Scientist: The target is the bacterial small ribosomal subunit protein uS11.

Target sequence: MPKANQKTTKTKNTTKPTGSKSTPQLTTSGRMYIKATFNNTLVTFTDDRGNVISWTNTGSVGFKGTRKSTPYAATTTIEEAIKKAKEKGINSIQVYVKGPGPGRDAVLRVLRNSGLDINMIADVTPIPHNGCRPKKPRRA

Starting minibinder: SLENFLVAVRFIVDNYEGVDPEDVREHINFIGDIFIMMYRRENPGDPDAERRIERMRREVRELLRKLQ

Structure prediction before any mutation:
């Protein structure tokens, strides 16, 4: 004998779509974007879907003036960005680096000790190939 | 997705305290180039993909005007 008429559980009233986006999915993978200029290191973490997890730069961690251009400032900035990503549950990342500044080398050192699973590191700094560019005179 | 990149741009533009606007613009363009590259890779041969990319670029330009 089925008991369906009195055993209509409240779960029947809760047949929500299982794809509800009102509850954020805990995400463990993300992307790290590092712009390494001579004057700053800019780091943005996103999840795999592109939502921003953190935005960090050398000024946001307290450096000013020419101290922003140091390897120490770059390292500190990258470490702070990683800390924020770990607090959000990220444990594996893809890394994109652009620019010649001190953050370019600092990222490798910091990531090796970060405990994050590094799926990829890509340097996306374009090198123009439309012919020889004149050597930039740096006399200053 | 391209829509998520626009959300990222808005966040950065609203939170760039103390950063040279030119550095912010360069950072956003760097991230955008990667999102576009991935979008094209995920949508090969889609005739609407370039239209959606151009719309996204237009919206990014509007957001970047706030950096002044």
């Amino acid at each position: 004998m089925p008991k369906a008429n009195q055993k209509t559980t409240k779960t029947k009233n809760t047949t929500k779509p299982t794809g509800s986006k009102s509850t954020p999915q805990l995400t463990t993978s993300g992307r790290m974007y590092i712009k390494a200029t001579f004057n700053n290191t800019l780091v943005t973490f996103t999840d795999d879907r592109g939502n921003v997890i953190s935005w960090t730069n050398t000024g946001s961690v307290g450096f000013k003036g020419t101290r922003k251009s140091t390897p120490y400032a770059a390292t500190t900035t990258i470490e702070e960005a990683i800390k924020k990503a770990k607090e959000k549950g990220i444990n594996s990342i893809q890394v994109y680096v652009k620019g010649p500044g001190p953050g370019r080398d600092a990222v490798l050192r910091v990531l090796r000790n970060s405990g994050l699973d590094i799926n990829m590191i890509a340097d996306v700094t374009p090198i123009p190939h439309n012919g020889c560019r004149p050597k930039k005179p740096r006399r200053a | 997705s391209l829509e998520n990149f626009l959300v990222a741009v808005r966040f950065i533009v609203d939170n760039y305290e103390g950063v040279d606007p030119e550095d912010v613009r360069e950072h956003i363009n760097f991230i955008g180039d990667i999102f576009i590259m991935m979008y094209r890779r995920e949508n090969p041969g889609d005739p609407d993909a370039e239209r959606r990319i151009e719309r996204m670029r237009r919206e990014v330009r509007e957001l970047l005007r706030k950096l002044q």

All structures and outcomes here come from computation, not from measurement.

What happens with p.Phe11Tyr in the binder's first helix and p.Glu26Tyr in its second?

Colleague: Phe11 rests against target Val52 and Trp55, while Glu26 only grazes target Lys35. Predicted affinity is lower than for the starting design. Both tyrosines keep those contacts, so the contacts alone don't explain the drop.

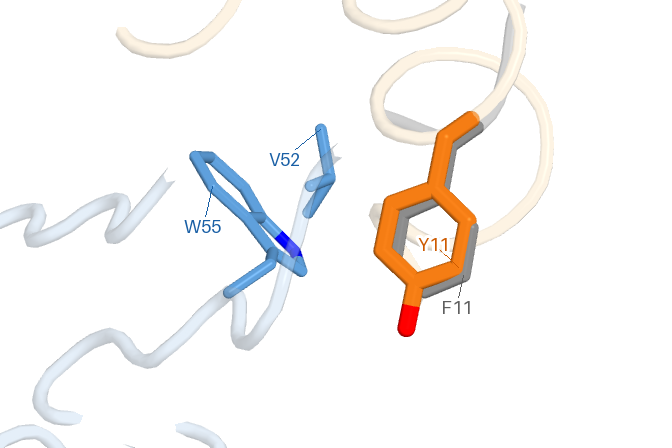
Binder p.Phe11Tyr beside target Val52 and Trp55, with the old side chain gray, the new one orange and target residues blue. Dashes in these pictures mark polar contacts in a single prediction; the text goes by what most predictions agree on, which may be fewer bonds.

Scientist: What about p.Asn4Thr with p.Phe30Tyr?

Colleague: Asn4, in helix 1, touches target Arg49 and Gly50 and hydrogen-bonds to the Arg49 backbone. Phe30, in helix 2, lies against target Tyr33, Ile34, Lys35, Tyr96, Val97, Lys98 and Val124. The calculation disfavors this pair. No reliable binding pose emerges, so the cause is unclear.

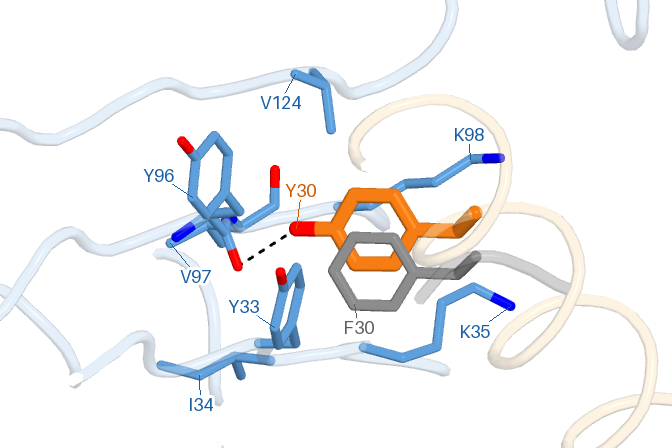
Binder p.Phe30Tyr among target Tyr33, Lys35, Tyr96 and Val124.

Scientist: And p.Ser1Tyr at the N-terminus with p.Met38Ile in helix 2?

Colleague: Ser1 brushes target Arg49, and Met38 leans on target Arg31. Predicted binding is essentially unchanged. Tyr1 settles against Arg49 and hydrogen-bonds to Arg31, which Ile38 still touches. A bond at the chain's end may gain little over bonding to water. The starting design stays.

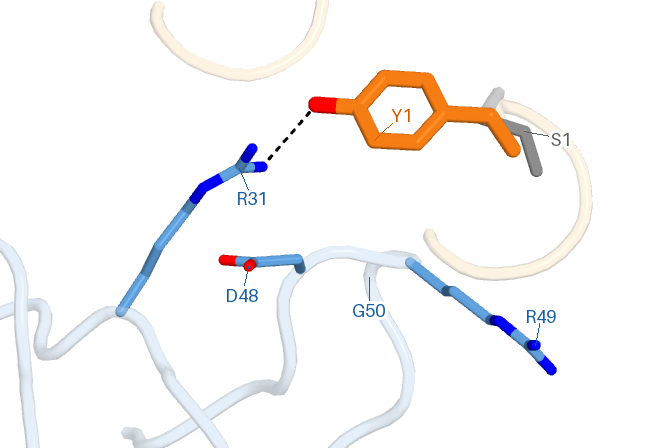
Binder p.Ser1Tyr near target Arg31, Asp48, Arg49 and Gly50.

Scientist: How do p.Glu26Gln and p.Phe30Ile fare?

Colleague: Glu26 just reaches target Lys35, while Phe30 covers the patch around target Tyr33 and Tyr96. Predicted affinity is much lower, and the binder cannot be placed with confidence. A smaller, branched side chain may be unable to replace the flat ring, though the mutations aren't separated.

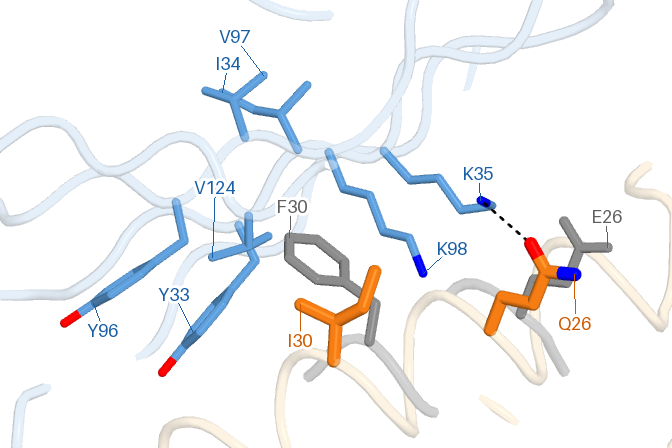
Binder p.Phe30Ile and p.Glu26Gln with target Tyr33, Lys35, Tyr96 and Val124.

Scientist: Suppose p.Ile12Phe in helix 1 comes with p.Val19Ile in the following loop?

Colleague: Ile12 contacts target Trp55, and Val19 target Asn57. The design performs about equally in silico and isn't kept. Phe12 adds target Thr44 and Val52, and Ile19 adds target Leu42 and Trp55, so wider contact need not bring a predicted gain.

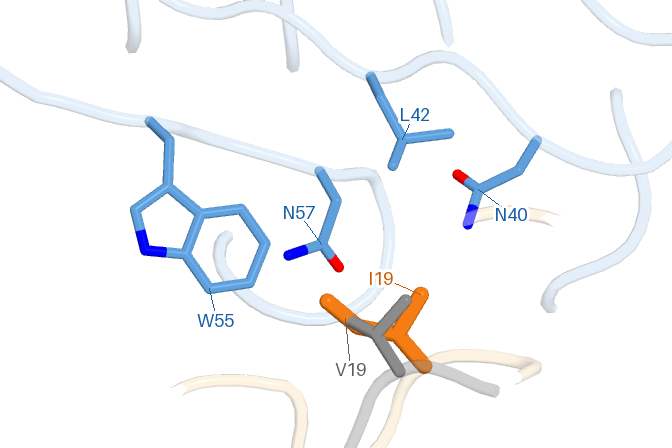
Binder p.Val19Ile near target Asn40, Leu42, Trp55 and Asn57.

Scientist: What do p.His27Trp and p.Ile31Tyr do in helix 2?

Colleague: His27 hydrogen-bonds to target Thr44 amid target Tyr33, Lys35, Leu42 and Trp55. Ile31 touches the same Tyr33 and Thr44. Predicted binding is sharply reduced, with no trustworthy pose. Two larger rings probably overcrowd the place where the helix meets the target's strands.

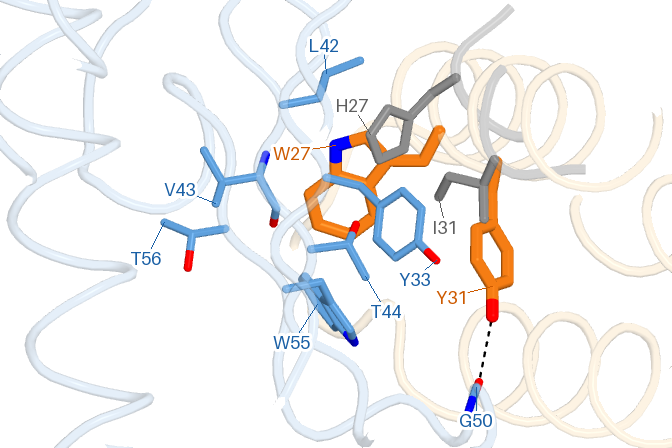
Binder p.His27Trp and p.Ile31Tyr with target Tyr33, Leu42, Thr44 and Trp55.

Scientist: And p.Tyr16Phe in the loop, with p.Glu26Gly?

Colleague: Tyr16 skims target Trp55, as Glu26 does target Lys35. Predicted affinity is about the same, and neither mutation is retained. Both replacements remain marginal contacts, suggesting that these side chains contribute little here.

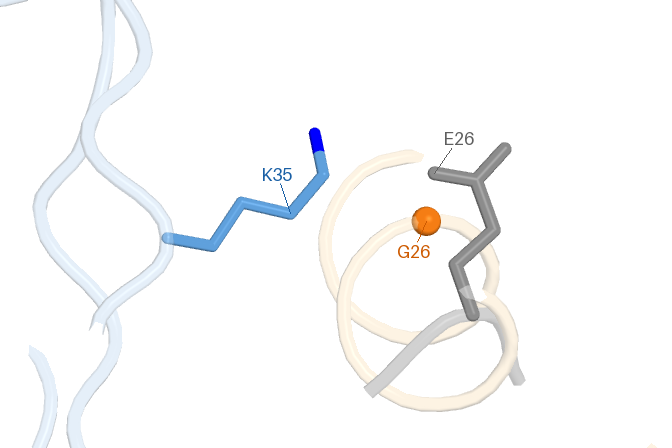
Binder p.Glu26Gly beside target Lys35.

Scientist: What comes of p.Phe11Met with p.Phe30Trp?

Colleague: Phe11 sits on target Val52 and Trp55, and Phe30 on the patch around target Tyr96. This design underperforms in silico. Trp30 keeps the same neighbors, but Met11 has no stable contact. Despite some new contacts elsewhere, binder Asn4 and Asn15 lose their hydrogen bonds to target Arg49 and Trp55, so helix 1 may have shifted.

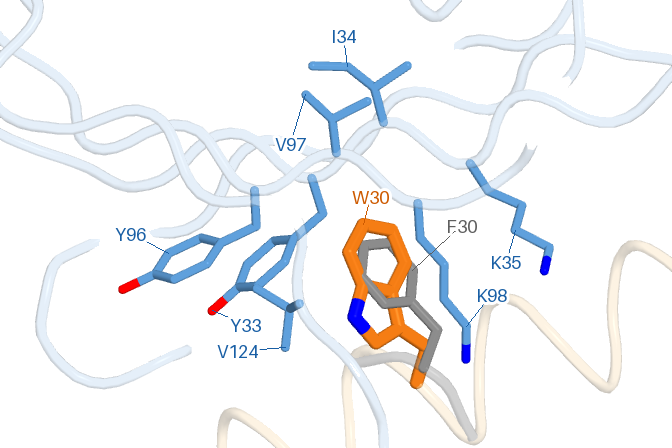
Binder p.Phe30Trp among target Tyr33, Lys35, Tyr96 and Val124.

Scientist: How about p.Asn4Pro with p.Glu17Gly?

Colleague: Asn4 bonds to the backbone of target Arg49, while Glu17, in the loop, has no lasting target contact. Predicted affinity is higher, making this the best design so far. Pro4 gives up the bond and nestles against target Gly50 and Asn51, and Gly17 makes no steady contact. Proline may stabilize the helix's first turn, or glycine may let the loop relax.

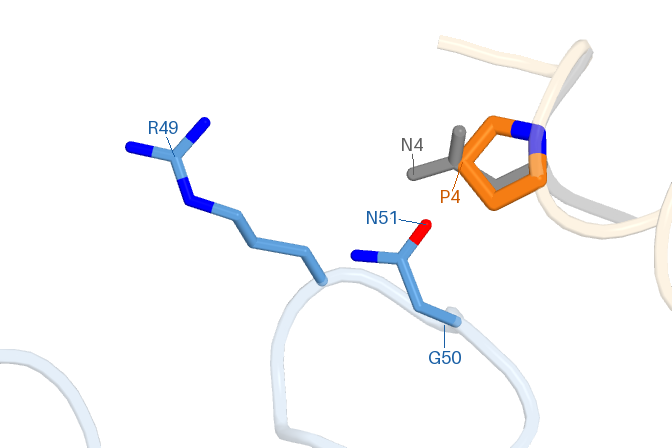
Binder p.Asn4Pro beside target Arg49, Gly50 and Asn51.

Scientist: From there, what about p.Pro4Asn with p.His27Tyr?

Colleague: Pro4 touches target Gly50 and Asn51, and His27 bonds to target Thr44. Predicted binding is reduced. Asn4 regains its earlier contacts, and Tyr27 hydrogen-bonds to target Thr44 and the Tyr33 backbone, but binder Ile31 loses Thr44. The longer ring may displace its neighbor, or losing proline may be the cost.

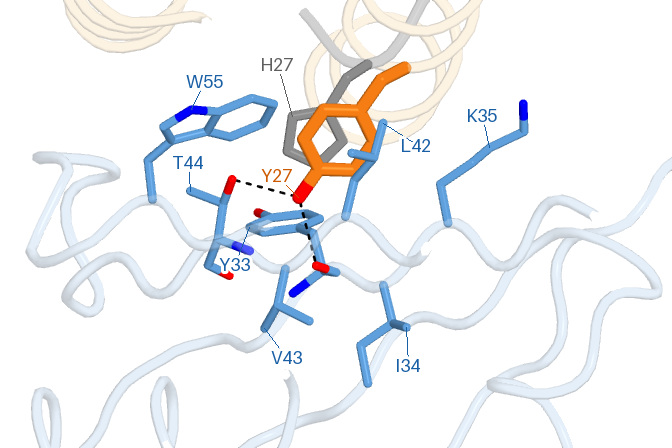
Binder p.His27Tyr among target Tyr33, Lys35, Leu42, Thr44 and Trp55.

Scientist: What happens with p.Phe5Tyr and p.Phe11Leu, both in helix 1?

Colleague: Phe5 has no consistent target partner, and Phe11 meets target Val52 and Trp55. The calculation strongly favors this pair, and both carry forward. Tyr5 stays off the interface, Leu11 keeps only Val52, and binder Asp23 now touches and hydrogen-bonds to target Thr37. The smaller leucine perhaps lets the binder seat better, though Tyr5 could contribute.

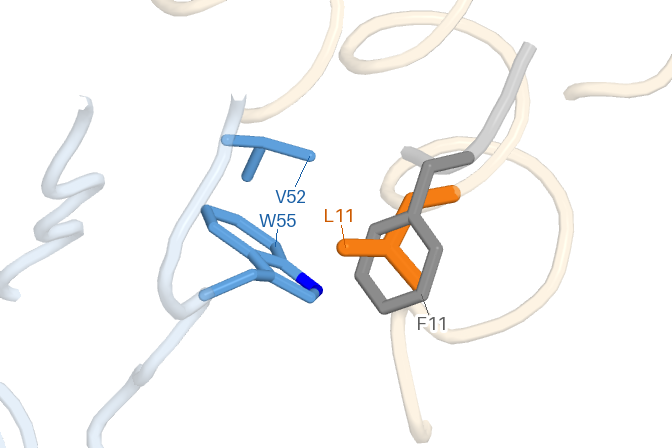
Binder p.Phe11Leu beside target Val52 and Trp55.

Scientist: And p.Ala8Ile with p.Ile31Gly?

Colleague: Ala8, in helix 1, touches target Val52, and Ile31 rests on target Tyr33 and Thr44. Predicted affinity is far lower than for the best design so far. Ile8 still meets Val52, but Gly31 hardly reaches Tyr33. Glycine likely removes useful packing and weakens helix 2, and extra bulk at position 8 may also hurt.

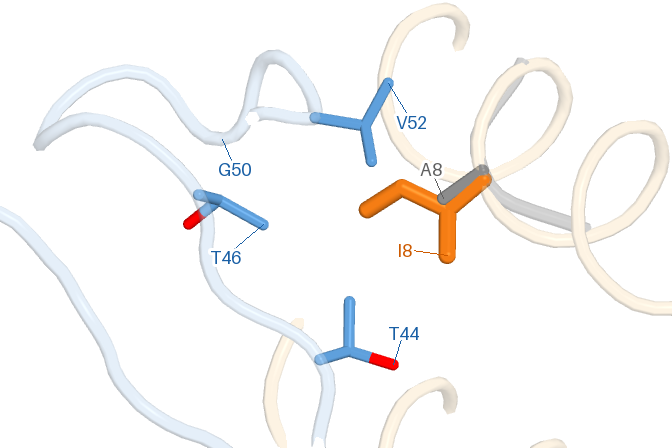
Binder p.Ala8Ile near target Thr44, Thr46, Gly50 and Val52.

Scientist: What do p.Tyr16Pro and p.Asn29Leu give?

Colleague: Tyr16 only brushes target Trp55, and Asn29, in helix 2, has no steady contact. The pair outperforms the best design so far in silico and is kept. Leu29 remains off the interface, but Pro16's backbone hydrogen-bonds to target Asn57, and binder Gly17 bonds to target Ser60, backbone to backbone. Proline may hold the loop in a shape that suits these bonds.

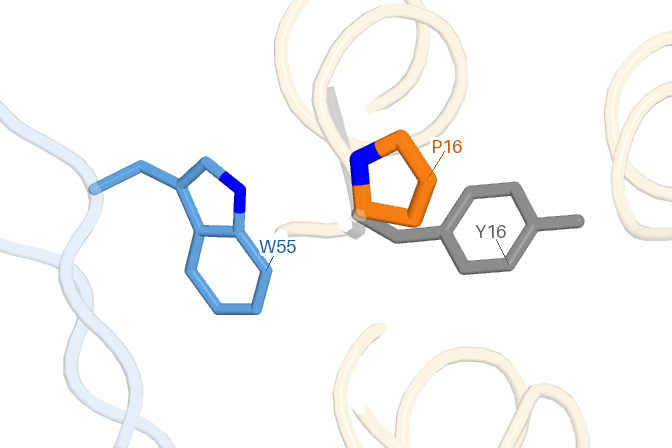
Binder p.Tyr16Pro beside target Trp55.

Scientist: How does p.Ala8Phe fare with p.Phe35Ser?

Colleague: Ala8 abuts target Val52, and Phe35, in helix 2, covers target Gly50. The design is disfavored by the calculation. Phe8 adds target Thr44, but Ser35 loses contact, binder Leu11 leaves Val52, and binder Asn15 and Pro16 lose their backbone bonds. The new ring may wedge helix 1 away, compounding the loss of Phe35.

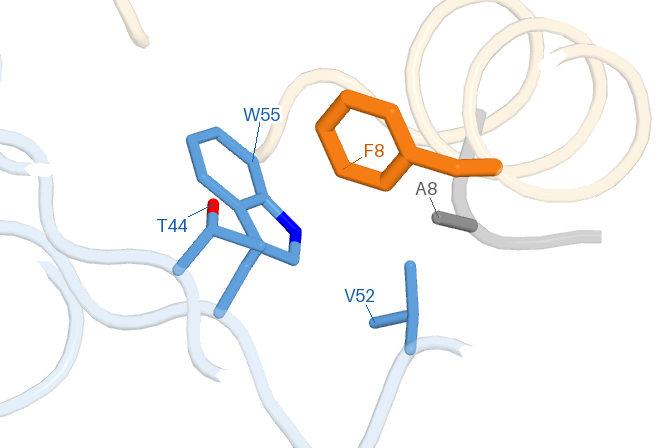
Binder p.Ala8Phe near target Thr44, Val52 and Trp55.

Scientist: What about p.Asp23Asn and p.Ile31Met in helix 2?

Colleague: Asp23 hydrogen-bonds to target Thr37 and Asn40 and touches target Leu42. Ile31 meets target Tyr33 and Thr44. Predicted binding is about unchanged, so neither is adopted. Both replacements preserve those contacts, although binder Glu26 loses a salt bridge to target Lys35. Position 23 seems to need hydrogen bonding more than charge.

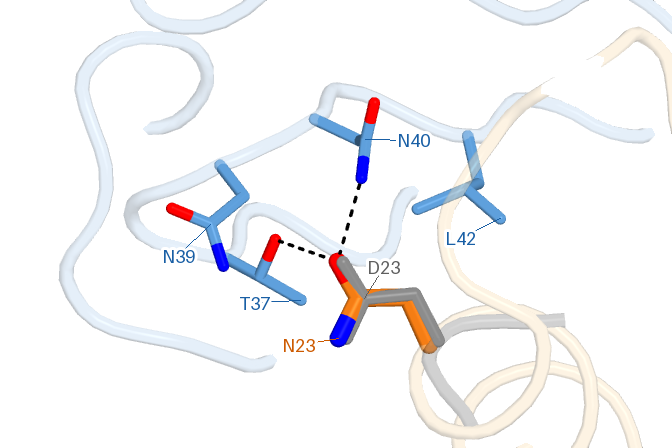
Binder p.Asp23Asn with target Thr37, Asn39, Asn40 and Leu42.

Scientist: Suppose the proline moves along helix 1, through p.Pro4Asn and p.Ala8Pro?

Colleague: Pro4 lies against target Gly50 and Asn51, and Ala8 against target Val52. Predicted affinity is lower. Asn4 touches target Arg49, Pro8 scarcely meets the target, and binder residues 16 to 18 lose their backbone bonds to it. A proline deeper in the helix plausibly distorts it and misplaces the loop.

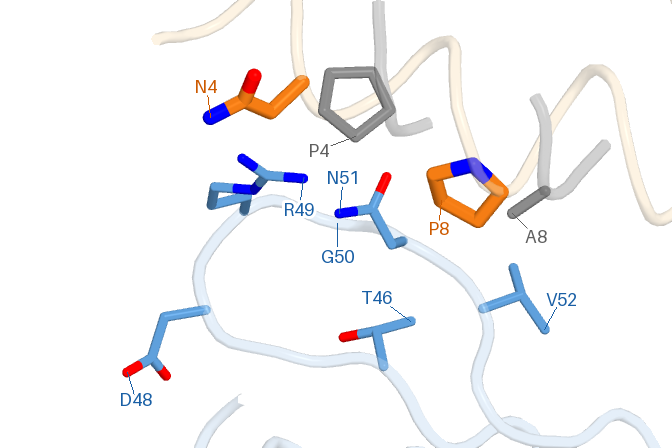
Binder p.Pro4Asn and p.Ala8Pro near target Arg49, Gly50, Asn51 and Val52.

Scientist: And p.Gly17Thr with p.Phe30Tyr?

Colleague: Gly17 bonds to the backbone of target Ser60, and Phe30 spans the strands bearing target Tyr33 and Tyr96. This underperforms in silico. Thr17 merely touches Ser60, and binder Pro16 loses its bond. Tyr30 hydrogen-bonds to the backbone of target Val97 and Val124 but leaves the Tyr33 strand. Either a disturbed loop or a shifted ring could be responsible.

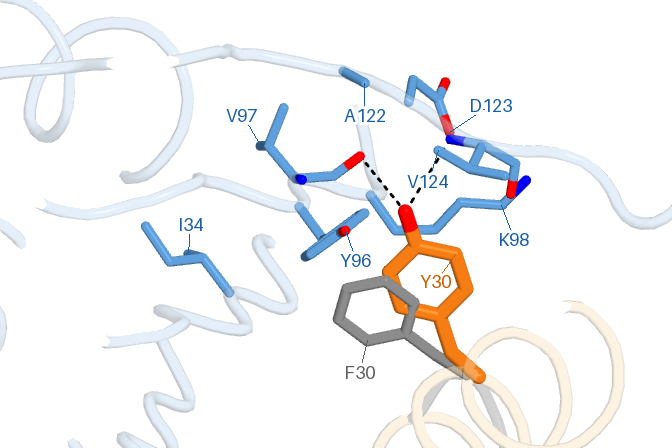
Binder p.Phe30Tyr among target Tyr96, Val97, Lys98 and Val124.

Scientist: What follows from p.Ile12Tyr with p.Val24Thr?

Colleague: Ile12 leans on target Trp55, and Val24, in helix 2, grazes target Leu42. Predicted binding is greatly reduced. Tyr12 keeps Trp55 and bonds to target Thr44, but Thr24 has no stable contact, binder Ala8 leaves target Val52, and binder Asn15 and Pro16 lose their bonds. Since an earlier design tolerates Phe12, the added hydroxyls may matter more than ring size.

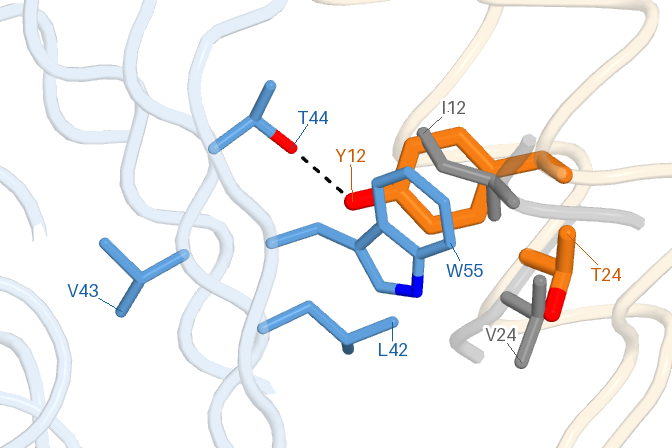
Binder p.Ile12Tyr and p.Val24Thr with target Leu42, Val43, Thr44 and Trp55.

Scientist: How about p.Val7Ile in helix 1 and p.Asp33Glu in helix 2?

Colleague: Val7 lightly touches target Val52, and Asp33 has no regular target contact. Predicted affinity is similar, and neither is kept. The replacements behave like the originals, probably because both are conservative changes at the periphery.

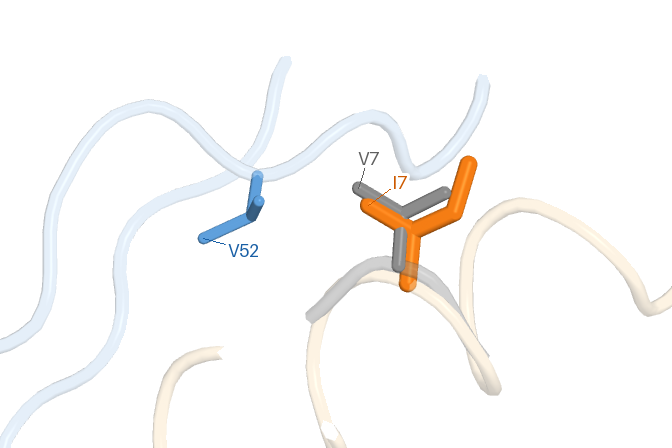
Binder p.Val7Ile beside target Val52.

Scientist: Which design comes out best overall?

Colleague: The one carrying p.Asn4Pro, p.Phe5Tyr, p.Phe11Leu, p.Tyr16Pro, p.Glu17Gly and p.Asn29Leu. Its predicted affinity is far higher than at the start, and its interface is modelled with confidence.

Final sequence: SLEPYLVAVRLIVDNPGGVDPEDVREHILFIGDIFIMMYRRENPGDPDAERRIERMRREVRELLRKLQ

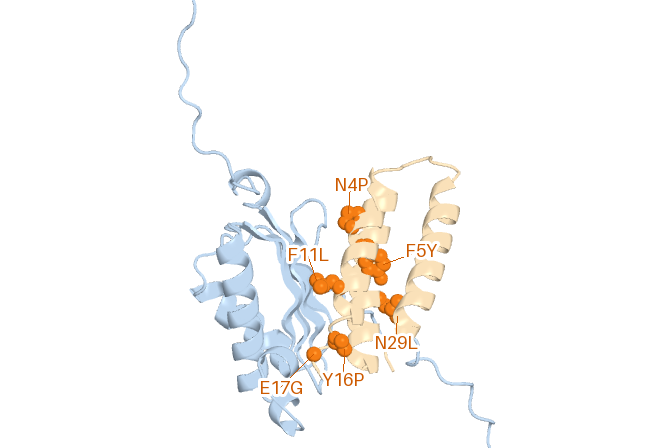
The whole final complex, with the target pale blue, the binder pale orange and side chains that differ from the start as orange spheres.

Scientist: So what does this target want from a binder?

Colleague: Every mutation comes paired, so individual preferences are inferences. The predictions favor a helix 2 laid across the target's strands, with Phe30 on the patch around target Tyr33 and Tyr96, His27 bonded to target Thr44, and a medium hydrophobic residue, isoleucine or methionine, at 31. Binder Ile34, Phe35 and Met38 extend that face, while aspartate or asparagine at 23 bonds to target Thr37 and Asn40.

In helix 1, they favor proline at 4, a small alanine at 8, and aliphatic Leu11 and Ile12 over target Val52 and Trp55. In the loop, they favor Pro16 and Gly17, with the backbone of binder residues 15 to 18 bonding to target Trp55, Asn57, Ser60 and Lys68.

They disfavor designs that replace Phe30, enlarge binder position 8 or 27, put proline at 8, put glycine or tyrosine at 31, or add hydroxyls at 12 and 24. A new hydrogen bond does not appear to repay the loss of existing packing or of the loop's backbone bonds.